Researcher: The target is SsrA-binding protein from Listeria monocytogenes serotype 4b, which helps rescue stalled ribosomes.

Target sequence: MPKGDGKLVAQNKKARHDYAIEETFEAGIVLQGTEIKSVRNARVNLKDSYARIDKGEIFLHNMHISPYEQGNRYNHDPLRTRKLLLHKKQISRLIGETKESGYSIVPLKMYIKDGYAKVLIGVARGKKKYDKRQDLKQKEAKRDIERAFKERQQ

Starting nanobody: QVQLQESGGGLVQPGSSLRLSCAASGFDIDKYAMHWVRQAPGKGPEWVSIILAYNGDTNYATSVKGRFSISRDNPSKTLYLQMNSLRPEDSAVYYCARPKLSGLSDDYGRPSYYRGQGTQVTVSS

Computed backbone of the complex, before any changes:
């Protein structure tokens, strides 16, 4: 019976530089075959991975889990798309945020908690991975919050 | 239920320091970007500072950079603004704010925010 209590498996260090994280969610992840064994051995790479919503479910793309060396020849595709597990209300919020506001969903880290693999995902401002200037992203946030305060008409 | 309550304002002399607090309830404060915004009488709202979700990177308006410092304490769910070298132009009602990040708004997906009632800071010579 697998156990882990917040043991870090992988981090997406580049995401801190590429995105301004506005909100985070802890998600479960559906794994197949011997993938959990590779995850426990920290054989996971989150670089350039991303999450997308499809038909009311959320999926993590481009995350690499290495084959388990002692597994048989039928190990899974290391880059297969994997389903993330969130409460339905959380998925509904993410749909609205990413469709209308242009936020991206990116994985931040993966860890073992209470014997299960978890992925912390972040809702990030903008879809512009190549734009790393924090002052530009801050100007957008500044404009948005000042407008919202003005429109409230205290 | 999300609630924010600012405190720590007051009447001070120029050059003084003051620390504002923002007590948060209904959410974990490190899971959201958090802001300070101020508004002086007869003026529009002015963004002051941000601390980002997760890693806690910070940024400041040019008018306060080097004098103000934003921080948070996750166990107590409290956001802070340390204000040093206060000037008369810093006089305002200060608000903390958290994004709602909802796409269900009738404002065509414009960002909206929770905020508190504000705390008054008055810097007078």
């Amino acid at each position: 019976m697998p156990k882990g209590d917040g043991k870090l498996v992988a981090q997406n260090k580049k995401a801190r530089h590429d995105y301004a994280i506005e909100e985070t969610f802890e998600a479960g992840i559906v794994l197949q075959g011997t993938e959990i064994k590779s995850v426990r051995n920290a054989r996971v790479n989150l670089k350039d991975s991303y999450a997308r919503i499809d038909k009311g479910e959320i999926f993590l793309h481009n995350m690499h889990i290495s084959p388990y060396e002692q597994g048989n020849r039928y190990n899974h595709d290391p880059l297969r798309t994997r389903k993330l597990l969130l409460h339905k209300k959380q998925i509904s919020r993410l749909i609205g945020e990413t469709k209308e506001s242009g936020y991206s969903i990116v994985p931040l880290k993966m860890y073992i908690k209470d014997g299960y693999a978890k992925v912390l995902i972040g809702v990030a401002r903008g879809k512009k991975k190549y734009d790393k200037r924090q002052d530009l992203k801050q100007k957008e946030a500044k404009r948005d919050i000042e407008r919202a305060f003005k429109e409230r008409q205290q | 239920q999300v609630q924010l309550q600012e405190s720590g304002g007051g009447l001070v002399q120029p050059g003084s320091s003051l620390r504002l607090s923002c007590a948060a309830s209904g959410f974990d404060i490190d899971k959201y970007a958090m802001h300070w915004v101020r508004q002086a009488p007869g003026k529009g709202p002015e963004w002051v500072s941000i601390i980002l979700a997760y890693n806690g990177d910070t940024n400041y308006a040019t008018s306060v950079k080097g004098r103000f410092s934003i921080s948070r304490d996750n166990p107590s769910k409290t956001l802070y603004l340390q204000m040093n070298s206060l000037r008369p132009e810093d006089s305002a009602v200060y608000y903390c704010a958290r994004p709602k990040l909802s796409g269900l708004s009738d404002d065509y997906g414009r960002p909206s925010y929770y905020r508190g009632q504000g705390t008054q800071v008055t810097v007078s010579s």

Where does the nanobody sit?

Modeller: Against the target's strand around Ala20 to Thr24 and its C-terminal helix, including Ile145 and Phe149. Numbering is sequential along each chain, not an antibody scheme. All structures and outcomes here are computed, not measured.

Researcher: The first step mutates the nanobody with Leu52Tyr/Asn55Gly/Leu104Gly. In CDR2, Leu52 rests on target Ala20 and Asn55 on target Arg16; Leu104 in CDR3 has no lasting contact. What happens?

Modeller: Predicted affinity increases, making this the incumbent, the best design so far and the base for further mutations. Tyr52 covers target Ala20 and Ile21, while the Gly55 backbone hydrogen-bonds to target Arg16. Broader strand coverage may help, but no mutation can be credited individually.

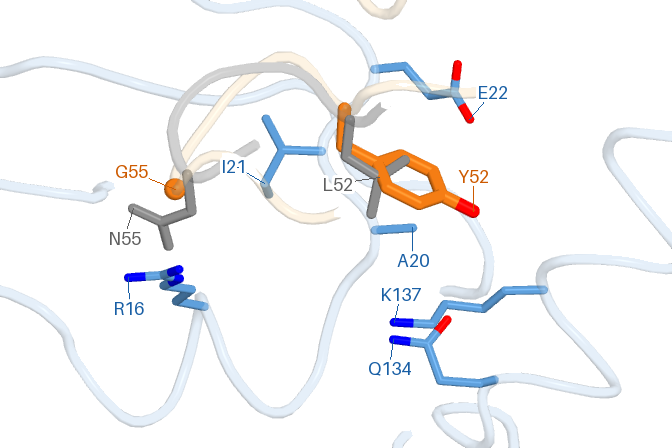
Leu52Tyr/Asn55Gly near target Arg16, Ala20 and Ile21, with old side chains gray, new ones orange and target residues blue. The close-ups each come from a single predicted structure, whose polar contacts are dashed; some don't hold up in repeat predictions, and the text doesn't count them.

Researcher: What about Tyr52Gly, removing that ring from target Ala20 and Ile21?

Modeller: It is predicted to impair binding severely. No reliable pose emerges, suggesting that this position needs a substantial side chain against the strand.

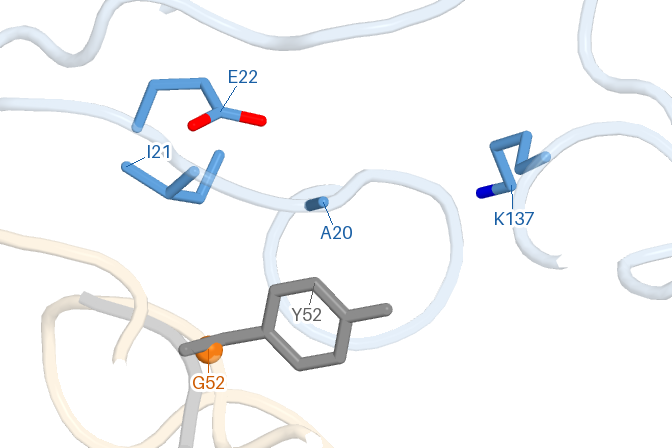
Tyr52Gly beside target Ala20, Ile21 and Glu22.

Researcher: And Pro99Lys, where the CDR3 proline has no persistent target contact?

Modeller: Predicted affinity increases greatly, and this becomes the incumbent. The lysine only grazes target Tyr103, while binder Asp57 switches its salt bridge from target Arg16 to Lys127. These contacts hardly explain the gain; a long, positive side chain may suit the acidic surface nearby.

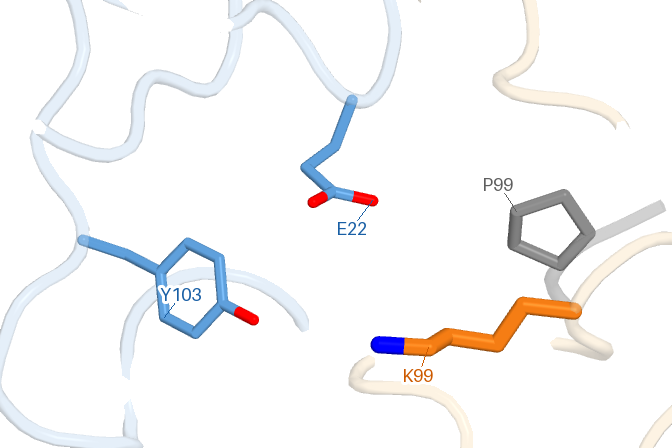
Pro99Lys with target Glu22 and Tyr103.

Researcher: Next is Ala53Gly/Gly103Pro/Arg110Tyr. Ala53 touches target Ile21 and Glu23, with a backbone hydrogen bond to the former. Gly103 bonds to the backbone of target Gly96, and Arg110 lies near target Arg147.

Modeller: This is predicted to destabilize the complex greatly, leaving no credible pose. Glycine might loosen the strand pairing, and proline cannot donate a backbone hydrogen bond, but the effects are inseparable.

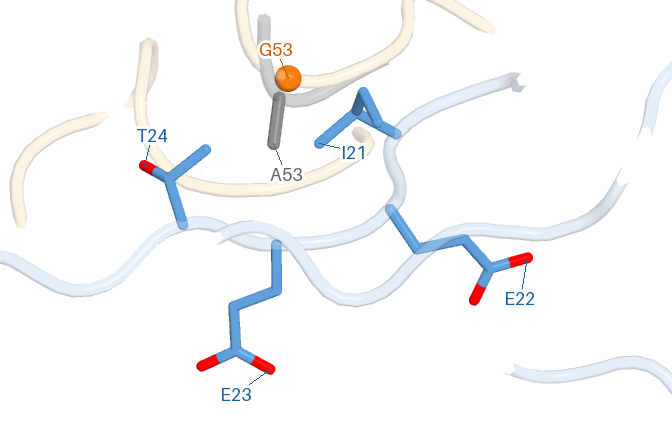
Ala53Gly alongside target Ile21 to Thr24.

Researcher: How does Ser102Gly fare? The serine brushes target Arg93, Gly96 and Glu97.

Modeller: Predicted affinity is about unchanged, so the incumbent stays. Glycine still brushes target Arg93, which gains a hydrogen bond from binder Tyr32, and binder Asp57 returns to target Arg16. The serine hydroxyl seems dispensable.

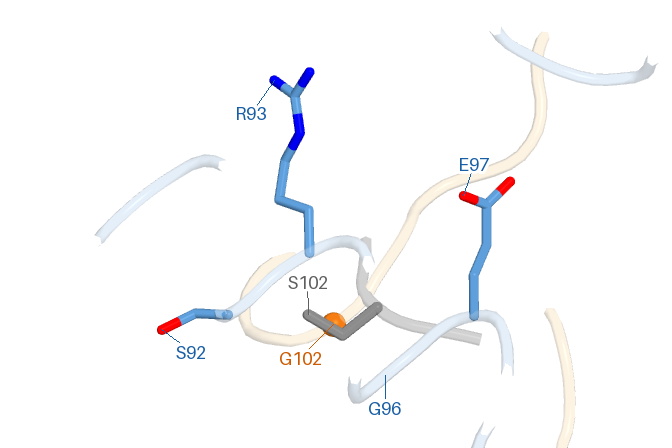
Ser102Gly near target Arg93, Gly96 and Glu97.

Researcher: In CDR1, Ala33 lies against target Glu22, their backbones hydrogen-bonded. What does Ala33Ile do?

Modeller: The variant is predicted to bind far worse and has no dependable placement. A bulky, branched side chain probably cannot fit where the backbones approach so closely.

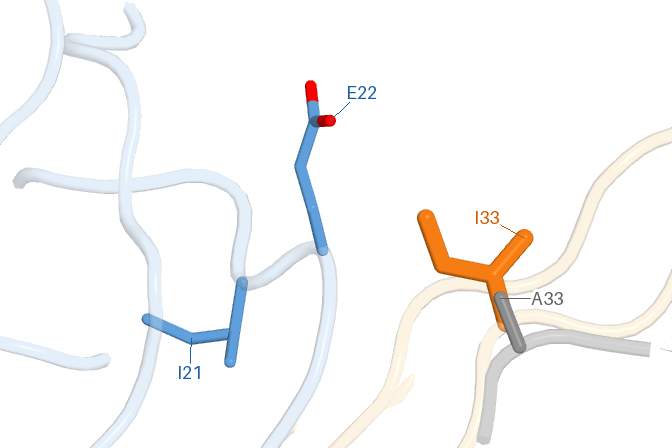
Ala33Ile beside target Ile21 and Glu22.

Researcher: And Asp106Trp, at a CDR3 position with no regular target partner?

Modeller: Predicted binding stays much the same, and the mutation is not kept. Tryptophan finds no partner either, so its large surface apparently goes unused.

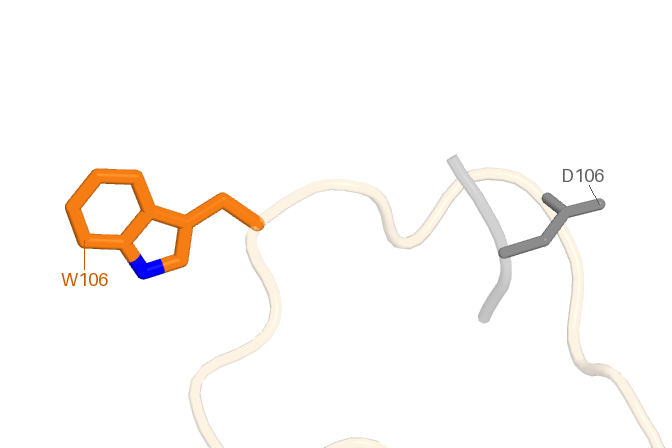
Asp106Trp, with the old binder overlaid on the new pose and no target residue close enough to draw.

Researcher: Gly55 now only skims target Arg16. What follows from Gly55His?

Modeller: It is predicted to improve binding and joins the incumbent. Histidine settles against target Ala15 and Arg16, although binder Tyr54 loses contact with that arginine. The ring plausibly fills space that glycine leaves open.

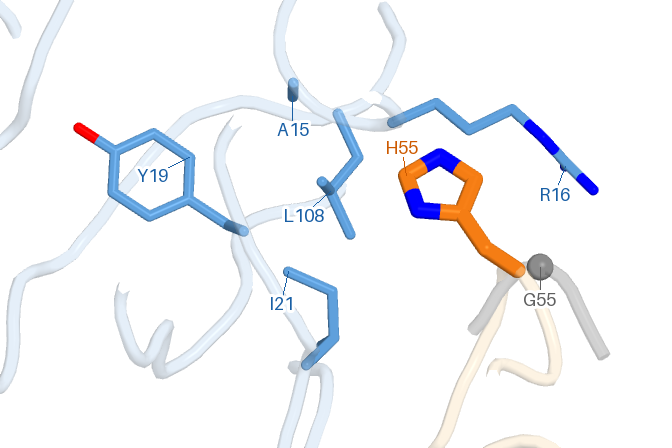
Gly55His near target Ala15, Arg16 and Tyr19.

Researcher: Consider Tyr54Phe/Ser102Asp/Arg110Leu. Tyr54 rests on target Leu108 and Leu120, and Ser102 grazes target Arg93. Arg110 lies against target Arg147 and forms a salt bridge with target Glu151.

Modeller: Predicted affinity decreases. Phe54 adds contacts with target Ile21 and Lys109, Asp102 remains peripheral, and Leu110 still touches target Arg147 but loses the salt bridge. That loss may outweigh the added packing, though this step does not isolate it.

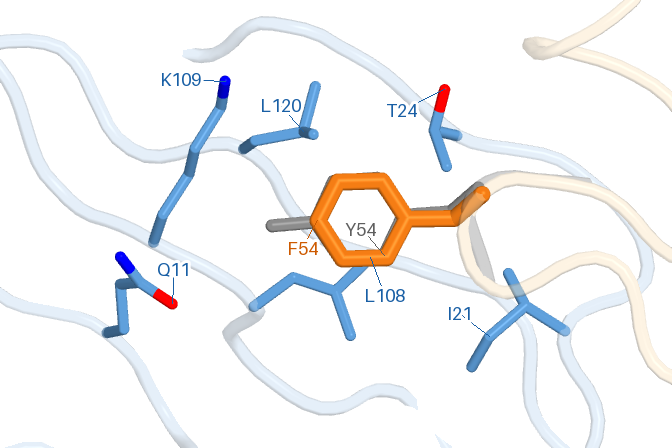
Tyr54Phe among target Ile21, Leu108, Lys109 and Leu120.

Researcher: What of Tyr108Val? This CDR3 tyrosine makes only glancing contact with target Lys99.

Modeller: There is little change in predicted affinity, and the incumbent stands. Valine has no consistent contact, suggesting the ring contributes little.

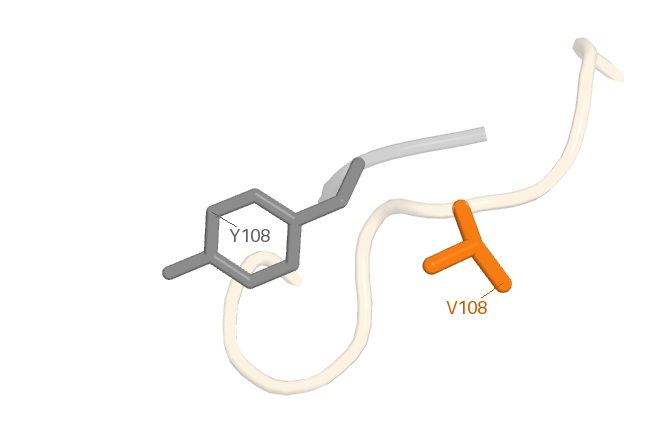
Tyr108Val, with the old binder superimposed on the new pose and no target residue within drawing range.

Researcher: Then Lys99Tyr/Asp106Gln/Asp107Ala? Binder Lys99 brushes target Glu97, while neither aspartate holds a contact.

Modeller: Together they are predicted to impair binding. Tyr99 meets target Asp144 and the pose shifts, separating binder Trp47 from target Glu146 and binder Ala97 from target Phe149. A disturbed grip on the helix may be responsible, with no single mutation clearly at fault.

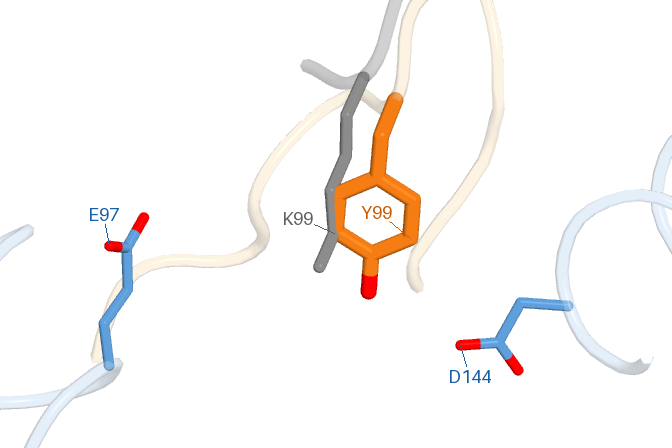
Lys99Tyr with target Glu97 and Asp144.

Researcher: Binder Tyr113 sits on that helix at target Ile145 and Ala148. How does Tyr113Met compare?

Modeller: It is predicted to bind about equally well, so tyrosine stays. Methionine keeps those contacts and reaches target Phe149, while binder Val37 and Pro111 lose some helix packing. Either side chain seems able to cover this nonpolar patch.

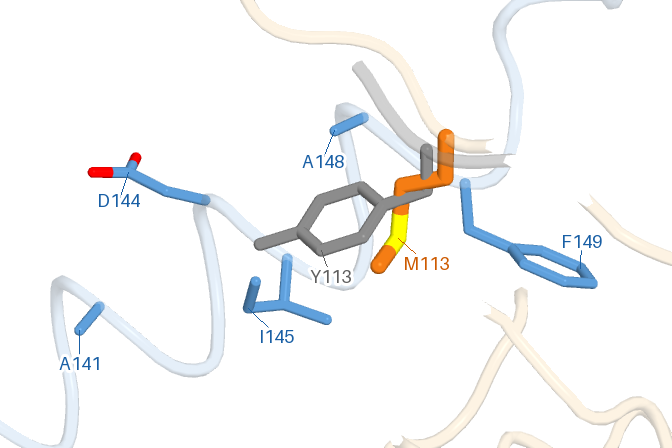
Tyr113Met against target Ile145, Ala148 and Phe149.

Researcher: What about Lys99Asn alone, replacing the lysine that brushes target Glu97?

Modeller: Predicted affinity decreases sharply, with no convincing pose. Simply removing proline therefore seems insufficient to explain the earlier gain. Lysine's charge or reach may matter, consistent with the proline, tyrosine and asparagine variants all faring worse.

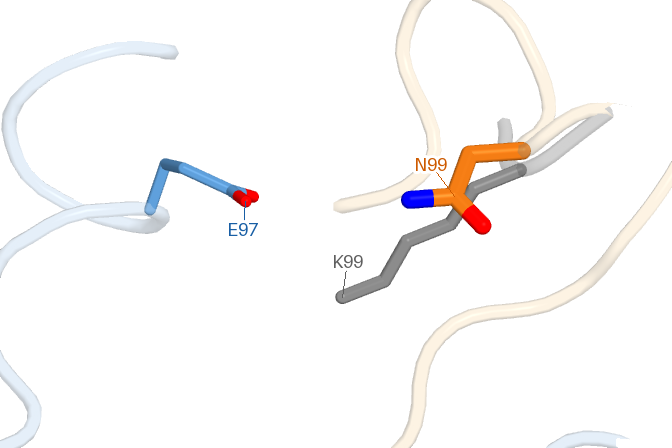
Lys99Asn near target Glu97, with the variant overlaid on the earlier design's pose.

Researcher: And Tyr32His, where the CDR1 tyrosine leans on target Glu23?

Modeller: The predicted stability of the complex is essentially unchanged. Histidine keeps that contact, so a smaller ring appears adequate, but it is not carried forward.

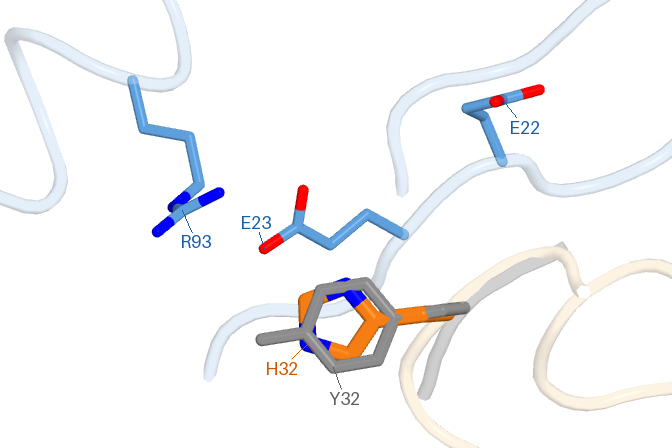
Tyr32His near target Glu22, Glu23 and Arg93.

Researcher: How about Tyr32Thr, taking the ring away from target Glu23 altogether?

Modeller: Predicted affinity again holds level, and the incumbent remains. Threonine only skims target Glu22 and Glu23, implying that ring packing here matters little.

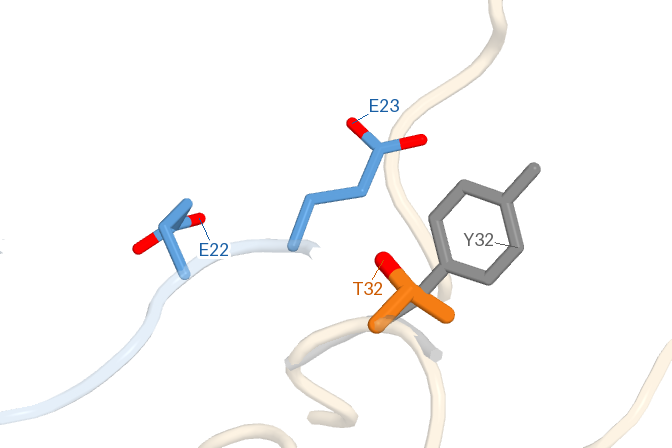
Tyr32Thr beside target Glu22 and Glu23.

Researcher: Take Lys31Asp/Tyr52Glu/Arg110Lys. Lys31 pairs with the backbone of target Thr24. Tyr52 covers target Ala20 to Glu22 and hydrogen-bonds to target Gln138, while Arg110 engages target Arg147 and Glu151.

Modeller: The combination is predicted to bind much worse. Asp31 and Glu52 gain salt bridges to target Lys3 and Lys127, respectively. However, Glu52 loses target Ile21, Glu22 and Gln138, and Lys110 lacks the bridge to target Glu151. The new charge pairs probably cannot repay those losses, although each mutation's share is unknown.

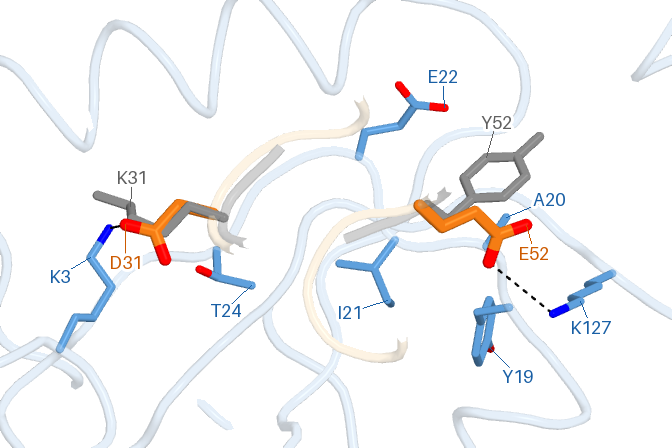
Lys31Asp/Tyr52Glu with target Lys3, Ala20, Thr24 and Lys127.

Researcher: Which design is best overall?

Modeller: The incumbent carrying Leu52Tyr/Asn55His/Pro99Lys/Leu104Gly, which is predicted to bind far better than the start.

Its sequence: QVQLQESGGGLVQPGSSLRLSCAASGFDIDKYAMHWVRQAPGKGPEWVSIIYAYHGDTNYATSVKGRFSISRDNPSKTLYLQMNSLRPEDSAVYYCARKKLSGGSDDYGRPSYYRGQGTQVTVSS

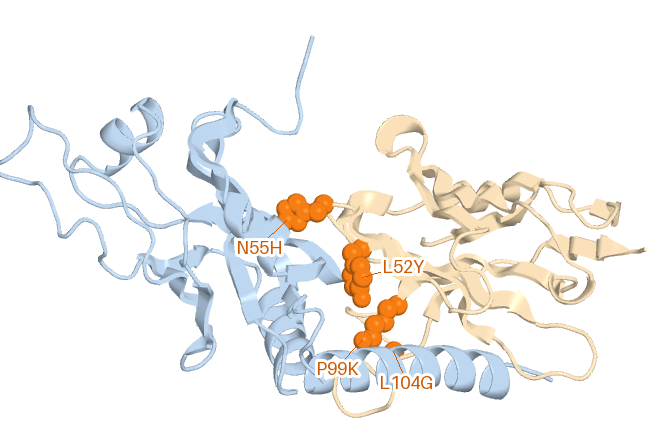
The whole final complex, with the target pale blue, the binder pale orange and side chains differing from the start as orange spheres.

Researcher: What does this target want from a binder?

Modeller: The predictions favor backbone pairing between binder positions 31, 33 and 53 and the target strand, with a small side chain at 33. They favor tyrosine at 52 to cover that strand, histidine at 55 against target Ala15 and Arg16, and lysine at binder position 99 despite its sparse contacts. Binder Tyr54 covers target Leu108 and Leu120.

On the helix, binder Val37, Pro45, Trp47, Tyr95 and Ala97 form a largely nonpolar surface around target Ile145 and Phe149, joined by tyrosine or methionine at 113. Binder Arg110 looks worth keeping for its salt bridge, though it changes only alongside other mutations.

Binder positions 32, 102, 106 and 108 tolerate the replacements tried singly. The predictions argue against branched bulk at 33, stripping the side chain from 52, replacing the lysine at 99, and trading strand packing for new salt bridges.